# Minibinder substitutions on a helical face of a Pseudomonas HPt domain

The binder covered a helical face of a Pseudomonas HPt (histidine-containing phosphotransfer) domain-containing protein. Methionines, leucines and phenylalanines made much of this surface hydrophobic, while arginines and glutamates offered charged partners. All structures and binding outcomes described here were inferred by computation, and none was measured.

Target sequence: MSGLKLIDEAVLERLAAETSNAMLERMINMFVLEAQRRMDAMLGKLAEMDCHGVEDEAHTLKSNAATFGANQLSALARELELACKRLDKERVAQLLPETEETLQETLAVYRQRFNIKQSA

Starting minibinder, 94 residues: DPIDEEVAFFRALLKFLLDLFREYKRQLRRNNGGGDEAEEARQILEELAQLLRSLLRNFRRLIRRYRDDNDDEDAEEELIELEEEVEEEIDIDD

Here is the predicted structure of the unmutated complex.
């Protein structure tokens, strides 16, 4: 996990090549929005002891993060999903703060590289 | 081989945008179409619909390359059906 890049530039280059730089930027805007929503939802669902809800959100975050090259975030979301499937509440509680930290680092890189709309 | 990877890549992008579109459509219904949050959801839905249509145009170019290279009109028909399904779903006027 620590050997994975925070952002896989080859994935972003392929996305731009298959669509356009402008389209990539717009899709990254949507991913930044979506990823923050899912992180907030997971924190709320853990506070309600809803491991199934955390599992569902982590499953989707894993896939979407991979799609946009956020490989560290995707790997943590996978670990979180698996911990939820095992009902390993102690592991879930350990992973969520780490996932949030990695999410914020990941989104900061996207904000530095792309023109990301601020929440209005 | 390489076309299958490109199709998989486009399917992942479509899934991301469609899942997000569905989430905001549910949010719009939950807010009963009113208020500032409903207006923000409408703006996001419009952006997602535009992105989906743009992505489908790129996908159609991929389909044409695949047909020209491989003589596979069945794959083209499957991809056209996918496009029709997406267009039908993102029509939020009804």
């Amino acid at each position: 996990m620590s050997g994975l890049k925070l952002i896989d530039e080859a994935v972003l280059e392929r996305l731009a090549a298959e669509t356009s730089n402008a389209m990539l930027e717009r899709m990254i805007n949507m991913f930044v929005l979506e990823a923050q929503r899912r992180m907030d939802a997971m924190l709320g669902k853990l506070a309600e002891m809803d491991c199934h809800g955390v599992e569902d959100e982590a499953h989707t975050l894993k896939s979407n993060a991979a799609t946009f090259g956020a490989n560290q975030l995707s790997a943590l979301a996978r670990e979180l999903e698996l911990a939820c499937k095992r009902l390993d509440k102690e592991r879930v509680a350990q992973l969520l703060p780490e996932t949030e930290e990695t999410l914020q680092e990941t989104l900061a890189v996207y904000r530095q590289r792309f023109n990301i709309k601020q929440s209005a | 081989d390489p076309i299958d990877e490109e199709v998989a890549f486009f399917r992942a992008l479509l899934k991301f945008l469609l899942d997000l579109f569905r989430e905001y459509k549910r949010q719009l219904r939950r807010n009963n179409g009113g208020g500032d949050e409903a207006e923000e959801a409408r703006q996001i839905l419009e952006e997602l619909a535009q992105l989906l249509r743009s992505l489908l145009r790129n996908f159609r170019r991929l389909i044409r390359r695949y047909r020209d290279d491989n003589d596979d009109e069945d794959a083209e028909e499957e991809l056209i059906e996918l496009e029709e399904e997406v267009e039908e779903e993102i029509d939020i006027d009804d």

Binder helix 1 ran from target R14 and E18, across M27, F31 and F68, to R37 and R38. Helix 2 lay along target M23, R26, M30 and L33. Each step made several substitutions in the reference, meaning the best design up to that point, and was judged against it.

## The contact faces of both helices

In step 1, F9W with L20V was expected to weaken the complex greatly. Binder F9 had rested against target R14, L15 and E18. The tryptophan gave up E18 but hydrogen-bonded to the backbone of target T67. Further along helix 1, the shorter valine lost the leucine's contacts with target M30 and E34. Either substitution could have been responsible, and the starting design remained the reference.

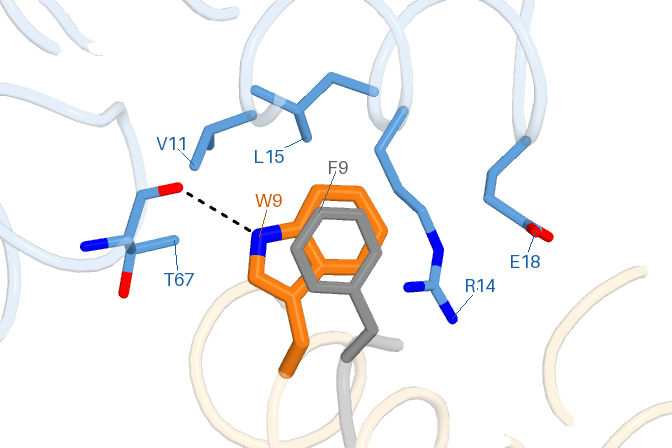
F9W near target R14, L15, E18 and T67, with the old side chain in gray, the new one in orange and target residues in blue. Here and below, any dashes link polar atoms that lie close in one sampled model; the text goes by what most predictions agree on, which may be fewer bonds.

Step 2 combined L17Q, Y24R and L51I, and the predicted verdict was a severely impaired binder. On helix 1, L17 had grazed target M27, and Y24 had lain against target L33 and R37. On helix 2, L51 had met target M23 and R26. The variant could not be placed reliably, so its contacts were unknown. Repulsion between the new arginine and target R37 was one possible cause.

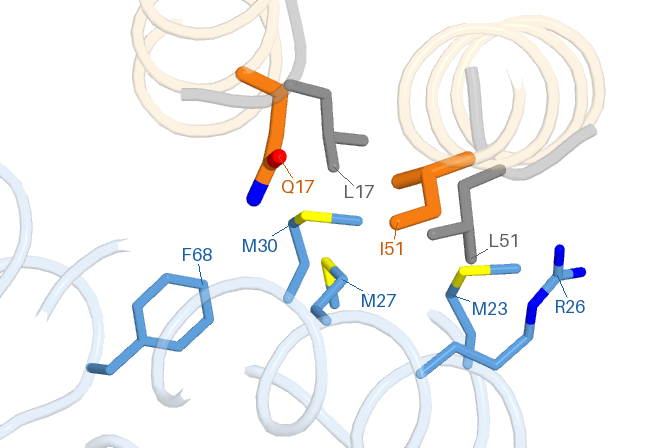
L51I and L17Q with target M23, R26, M27, M30 and F68.

With E40G and E47P in step 3, modelled affinity appeared far lower than the reference's. Binder E40 had only brushed target A120, and glycine made no lasting contact. Binder E47 had formed a salt bridge with target R26, which proline scarcely reached. The lost charge pair plausibly mattered, although glycine and proline could also have destabilized helix 2.

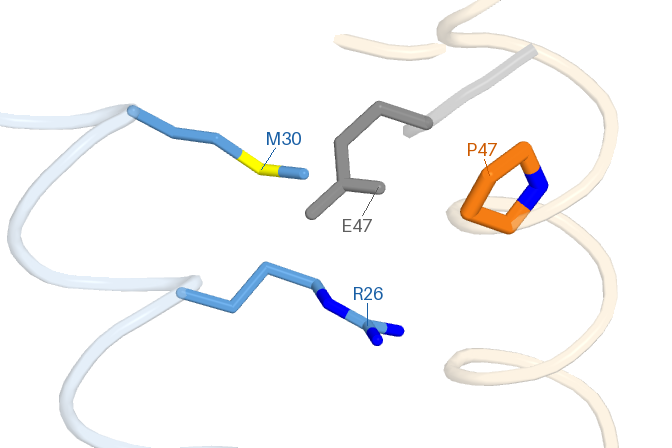
E47P beside target R26 and M30.

## Helix 1 over target L15, F31 and F68

According to the model, E6P, F10L and L13I in step 4 probably left recognition about the same. Binder E6 and F10 had both touched target E18, and neither replacement did so steadily. Binder L13 had reached target L15, M27 and F68, whereas isoleucine kept only L15. Relief of the repulsion between binder E6 and target E18 may have offset these losses, as may a new hydrogen bond from binder Y24 to target R37. The substitutions were not kept.

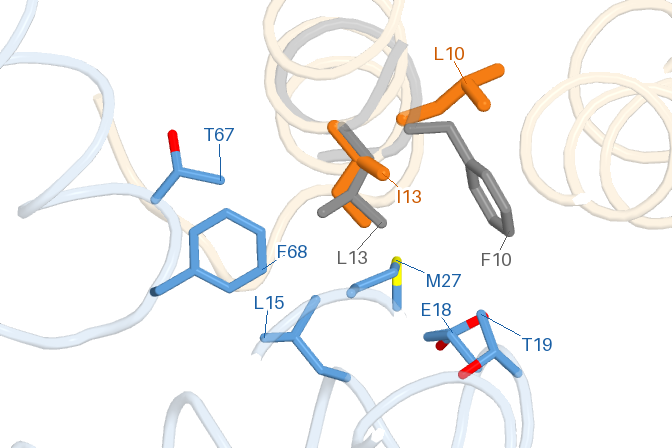
L13I and F10L with target L15, E18, M27 and F68.

In step 5, L13V with L20M was expected to leave the complex essentially unchanged. Valine only skimmed target L15, M27 and T67, while the long, flexible methionine kept target M30 and E34 and added L33. A gain at one position may have balanced a loss at the other. The reference stayed as it was.

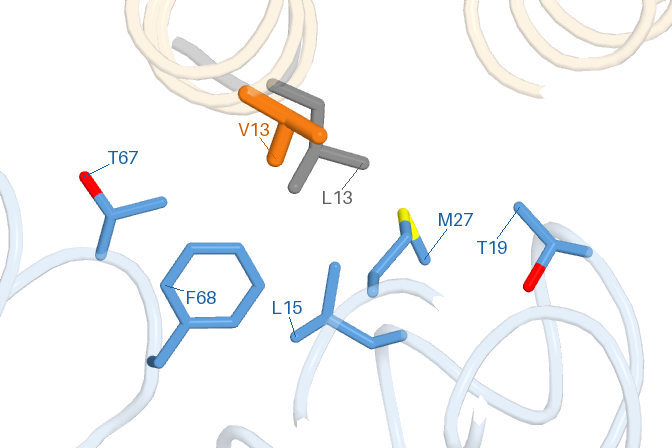
L13V among target L15, M27, T67 and F68.

For F9L, F16Y and L51H in step 6, the computed verdict was an impaired binder. Binder F16 had nestled among target M30, F31, E34, N64 and F68. In a shifted pose, tyrosine met target M27, N64 and F68 and hydrogen-bonded to the F31 backbone. Binder L9 retained only target R14, and H51 lay against target T19 and M23, leaving R26. The added hydroxyl may have suited the largely hydrophobic site poorly, but its effect was not isolated.

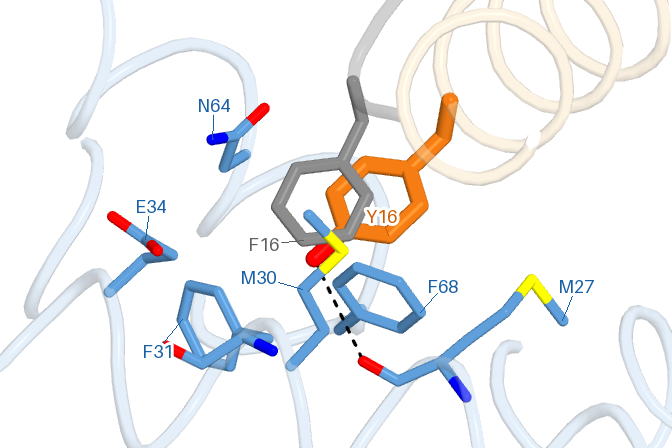
F16Y among target M27, M30, F31, E34, N64 and F68.

Pairing F16Y with E47D in step 7 seemingly left predicted affinity far below the reference's. No dependable binding arrangement emerged, so contacts could not explain the result. Aspartate kept the negative charge on a shorter side chain, which might have made target R26 harder to reach while the tyrosine disturbed the site around target F31.

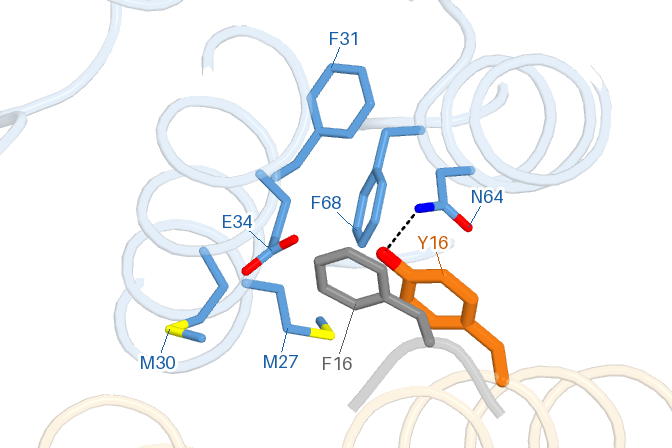
F16Y with target M30, F31, N64 and F68.

## Target M23 and R26 along helix 2

In step 8, the model suggested that L51H with L55M probably left recognition intact. The pose shifted, with the histidine again meeting target T19 and M23, and binder position 55 moving from target M23 to E18. Binder E6 traded its closeness to target E18 for a salt bridge with R14, while binder L13 lost target F68. Histidine at position 51 thus seemed tolerable in this pairing, but the variant was not carried forward.

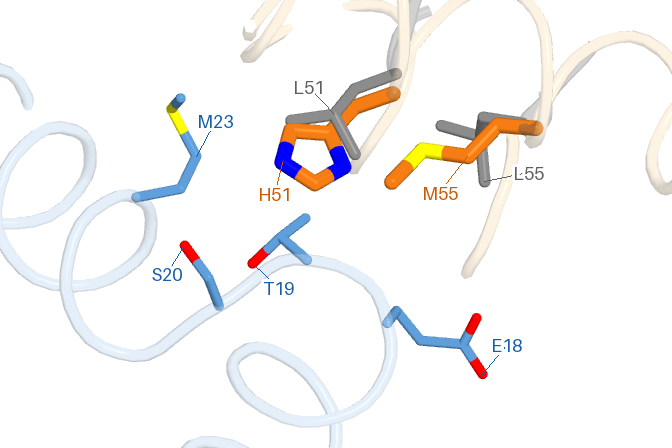
L51H and L55M near target E18, T19, S20 and M23, with the old binder overlaid on the new pose.

Step 9, E5W with E47L, was expected to weaken the complex sharply. On helix 1, tryptophan leaned on target R14, which binder E5 had hardly reached. The leucine could not keep the salt bridge to target R26 and made only glancing contact with R26 and M30. Since leucine favors helices, this result pointed to the charge pair more clearly than proline had, though E5W may have contributed.

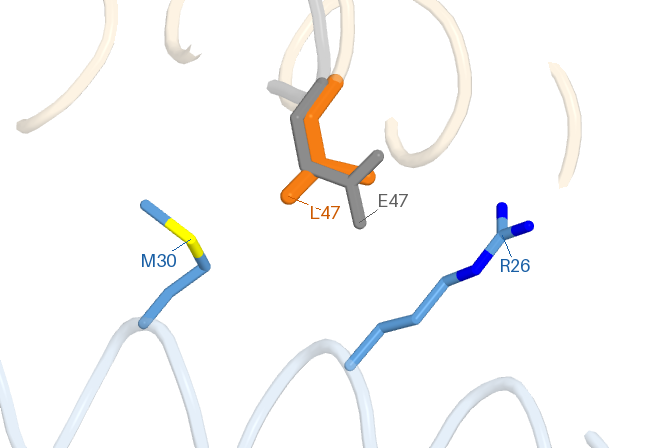
E47L beside target R26 and M30.

## The start of helix 1, facing target R14 and E18

Step 10 introduced F9K, L20N and L51I, and the predicted verdict was a poorer binder. Lysine lost the phenylalanine's packing and put a positive charge close to target R14. Binder N20 kept target M30 but lost E34, and binder I51 kept target M23 but lost R26. The pose also moved. Repulsion and thinner packing were both plausible causes.

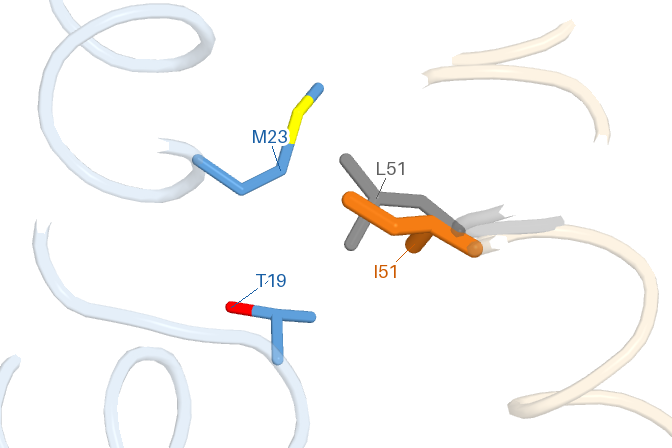
L51I near target T19 and M23, with the old binder overlaid on the new pose.

With F9T and Q27E in step 11, computed affinity appeared higher than the reference's. Where phenylalanine had simply lain against target R14, L15 and E18, threonine hydrogen-bonded to R14 and E18 and stayed close against E18. Binder position 27, further along helix 1, lost its hydrogen bond to target R37, and binder L51 gained contact with target M27. A small side chain plausibly suited the charged patch, although F9T was not tested alone. This variant became the reference.

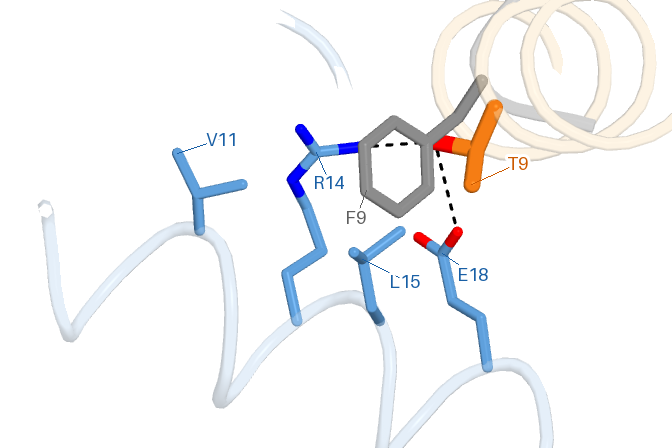
F9T with target V11, R14, L15 and E18.

Per the model, E6S, T9V and F10H in step 12 probably enhanced recognition. Serine replaced a like-charge encounter with target E18 by a hydrogen bond. Valine gave up the threonine's hydrogen bonds but still touched that glutamate. Histidine also settled against it, whereas binder F10 had no stable contact in the reference. Nearby, binder E5 gained a salt bridge to target R14.

Hydrogen bonds from position 9 were therefore dispensable in this combination, and better charge matching across the patch was a likely explanation. All three substitutions joined Q27E in the new reference.

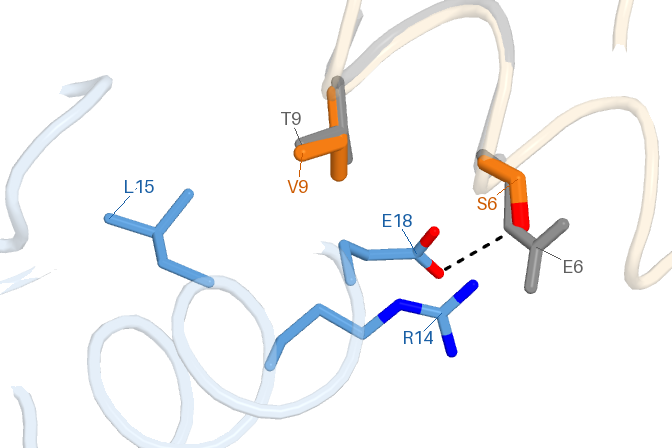
T9V and E6S with target R14, L15 and E18.

## The hydrophobic middle and its charged borders

In step 13, L13I with F16H was expected to weaken the complex. Isoleucine preserved the contacts with target L15, M27 and F68 and added T67. Histidine hydrogen-bonded to target N64 but lost the phenylalanine's contacts with M30, F31, E34 and F68. Binder Q50 also lost its hydrogen bond to target R26. With L13I tolerated in step 4, the smaller, more polar ring was the likelier cause.

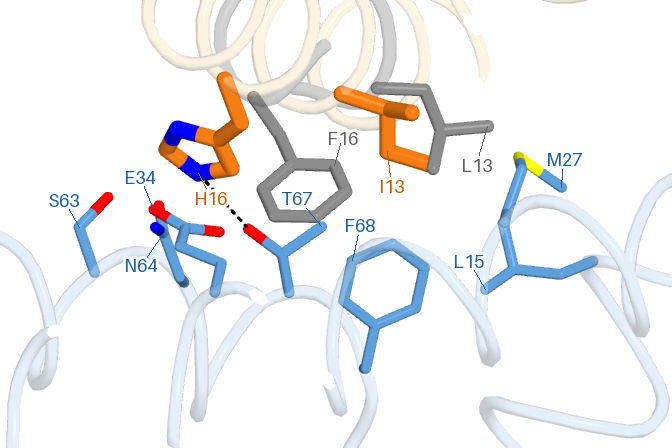
F16H and L13I with target L15, M27, E34, N64, T67 and F68.

Step 14 brought E5P, L48M and N58H, and the modelled verdict was an impaired binder. Proline removed the salt bridge to target R14 and was left barely within reach of it. On helix 2, methionine met target M30 as leucine had, and position 58 lost a faint contact with target E18. The missing salt bridge offered the clearest explanation.

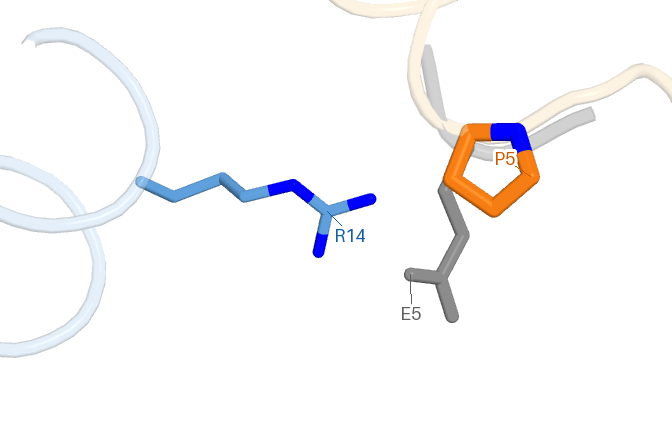
E5P beside target R14.

With L20T and S54L in step 15, predicted affinity seemed about equal to the reference's. Threonine kept target E34 but lost M30, and leucine touched target M23 as serine had. Elsewhere, binder L17 gained target M27 and binder L51 lost target M23. A large side chain at position 20 thus appeared dispensable here. Neither substitution was retained.

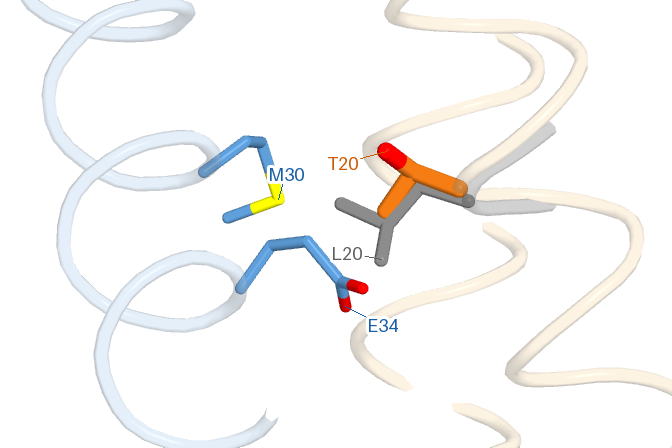
L20T beside target M30 and E34.

In step 16, the model indicated that E5W, L48I and L51E probably impaired recognition. Tryptophan lay against target R14 without the glutamate's salt bridge, and isoleucine kept target M30. Binder E51 lost target M27 and formed a salt bridge with target R26, while binder E47 lost its own bridge to that arginine. The new charge pair apparently displaced the old one, leaving the loss at target R14 uncompensated.

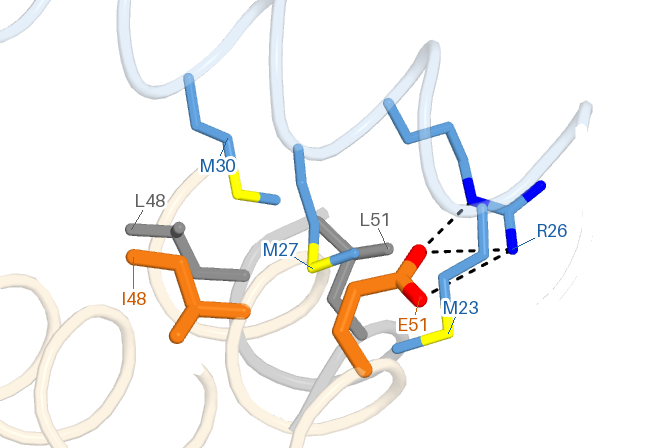
L51E and L48I with target M23, R26, M27 and M30.

## The whole interface

The best design was the step 12 variant, which carried E6S, F9V, F10H and Q27E relative to the start. It was predicted to bind better than the starting design, and its interface was modelled with confidence.

Final sequence: DPIDESVAVHRALLKFLLDLFREYKRELRRNNGGGDEAEEARQILEELAQLLRSLLRNFRRLIRRYRDDNDDEDAEEELIELEEEVEEEIDIDD

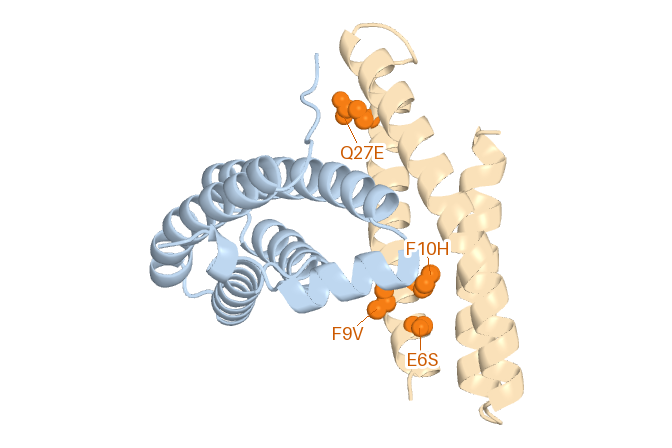
The final complex, with the target in pale blue, the binder in pale orange and side chains that differ from the start as orange spheres.

Because substitutions always came in groups, the preferences of individual positions remained inferences. In the middle of the interface, the predictions favored phenylalanine at binder position 16, against target M30, F31 and F68. Every variant with tyrosine or histidine there fared worse. Binder L13, L20, Y24, I44, L48, L51 and L55 supplied the surrounding packing. Some of these allowed latitude, since isoleucine or valine at 13, methionine or threonine at 20, and histidine at 51 each appeared in a variant that held level.

At the borders, the predictions favored glutamate at binder position 47 for target R26, and at position 5 for target R14. Binder E23, which paired with target R38, was never varied. Around target E18, the favored combination was a neutral hydrogen-bonding serine at binder position 6, a small threonine or valine at 9, and histidine at 10. The predictions argued against tryptophan, leucine or lysine at position 9, against a negative charge close to target E18, and against replacing binder E5 or E47.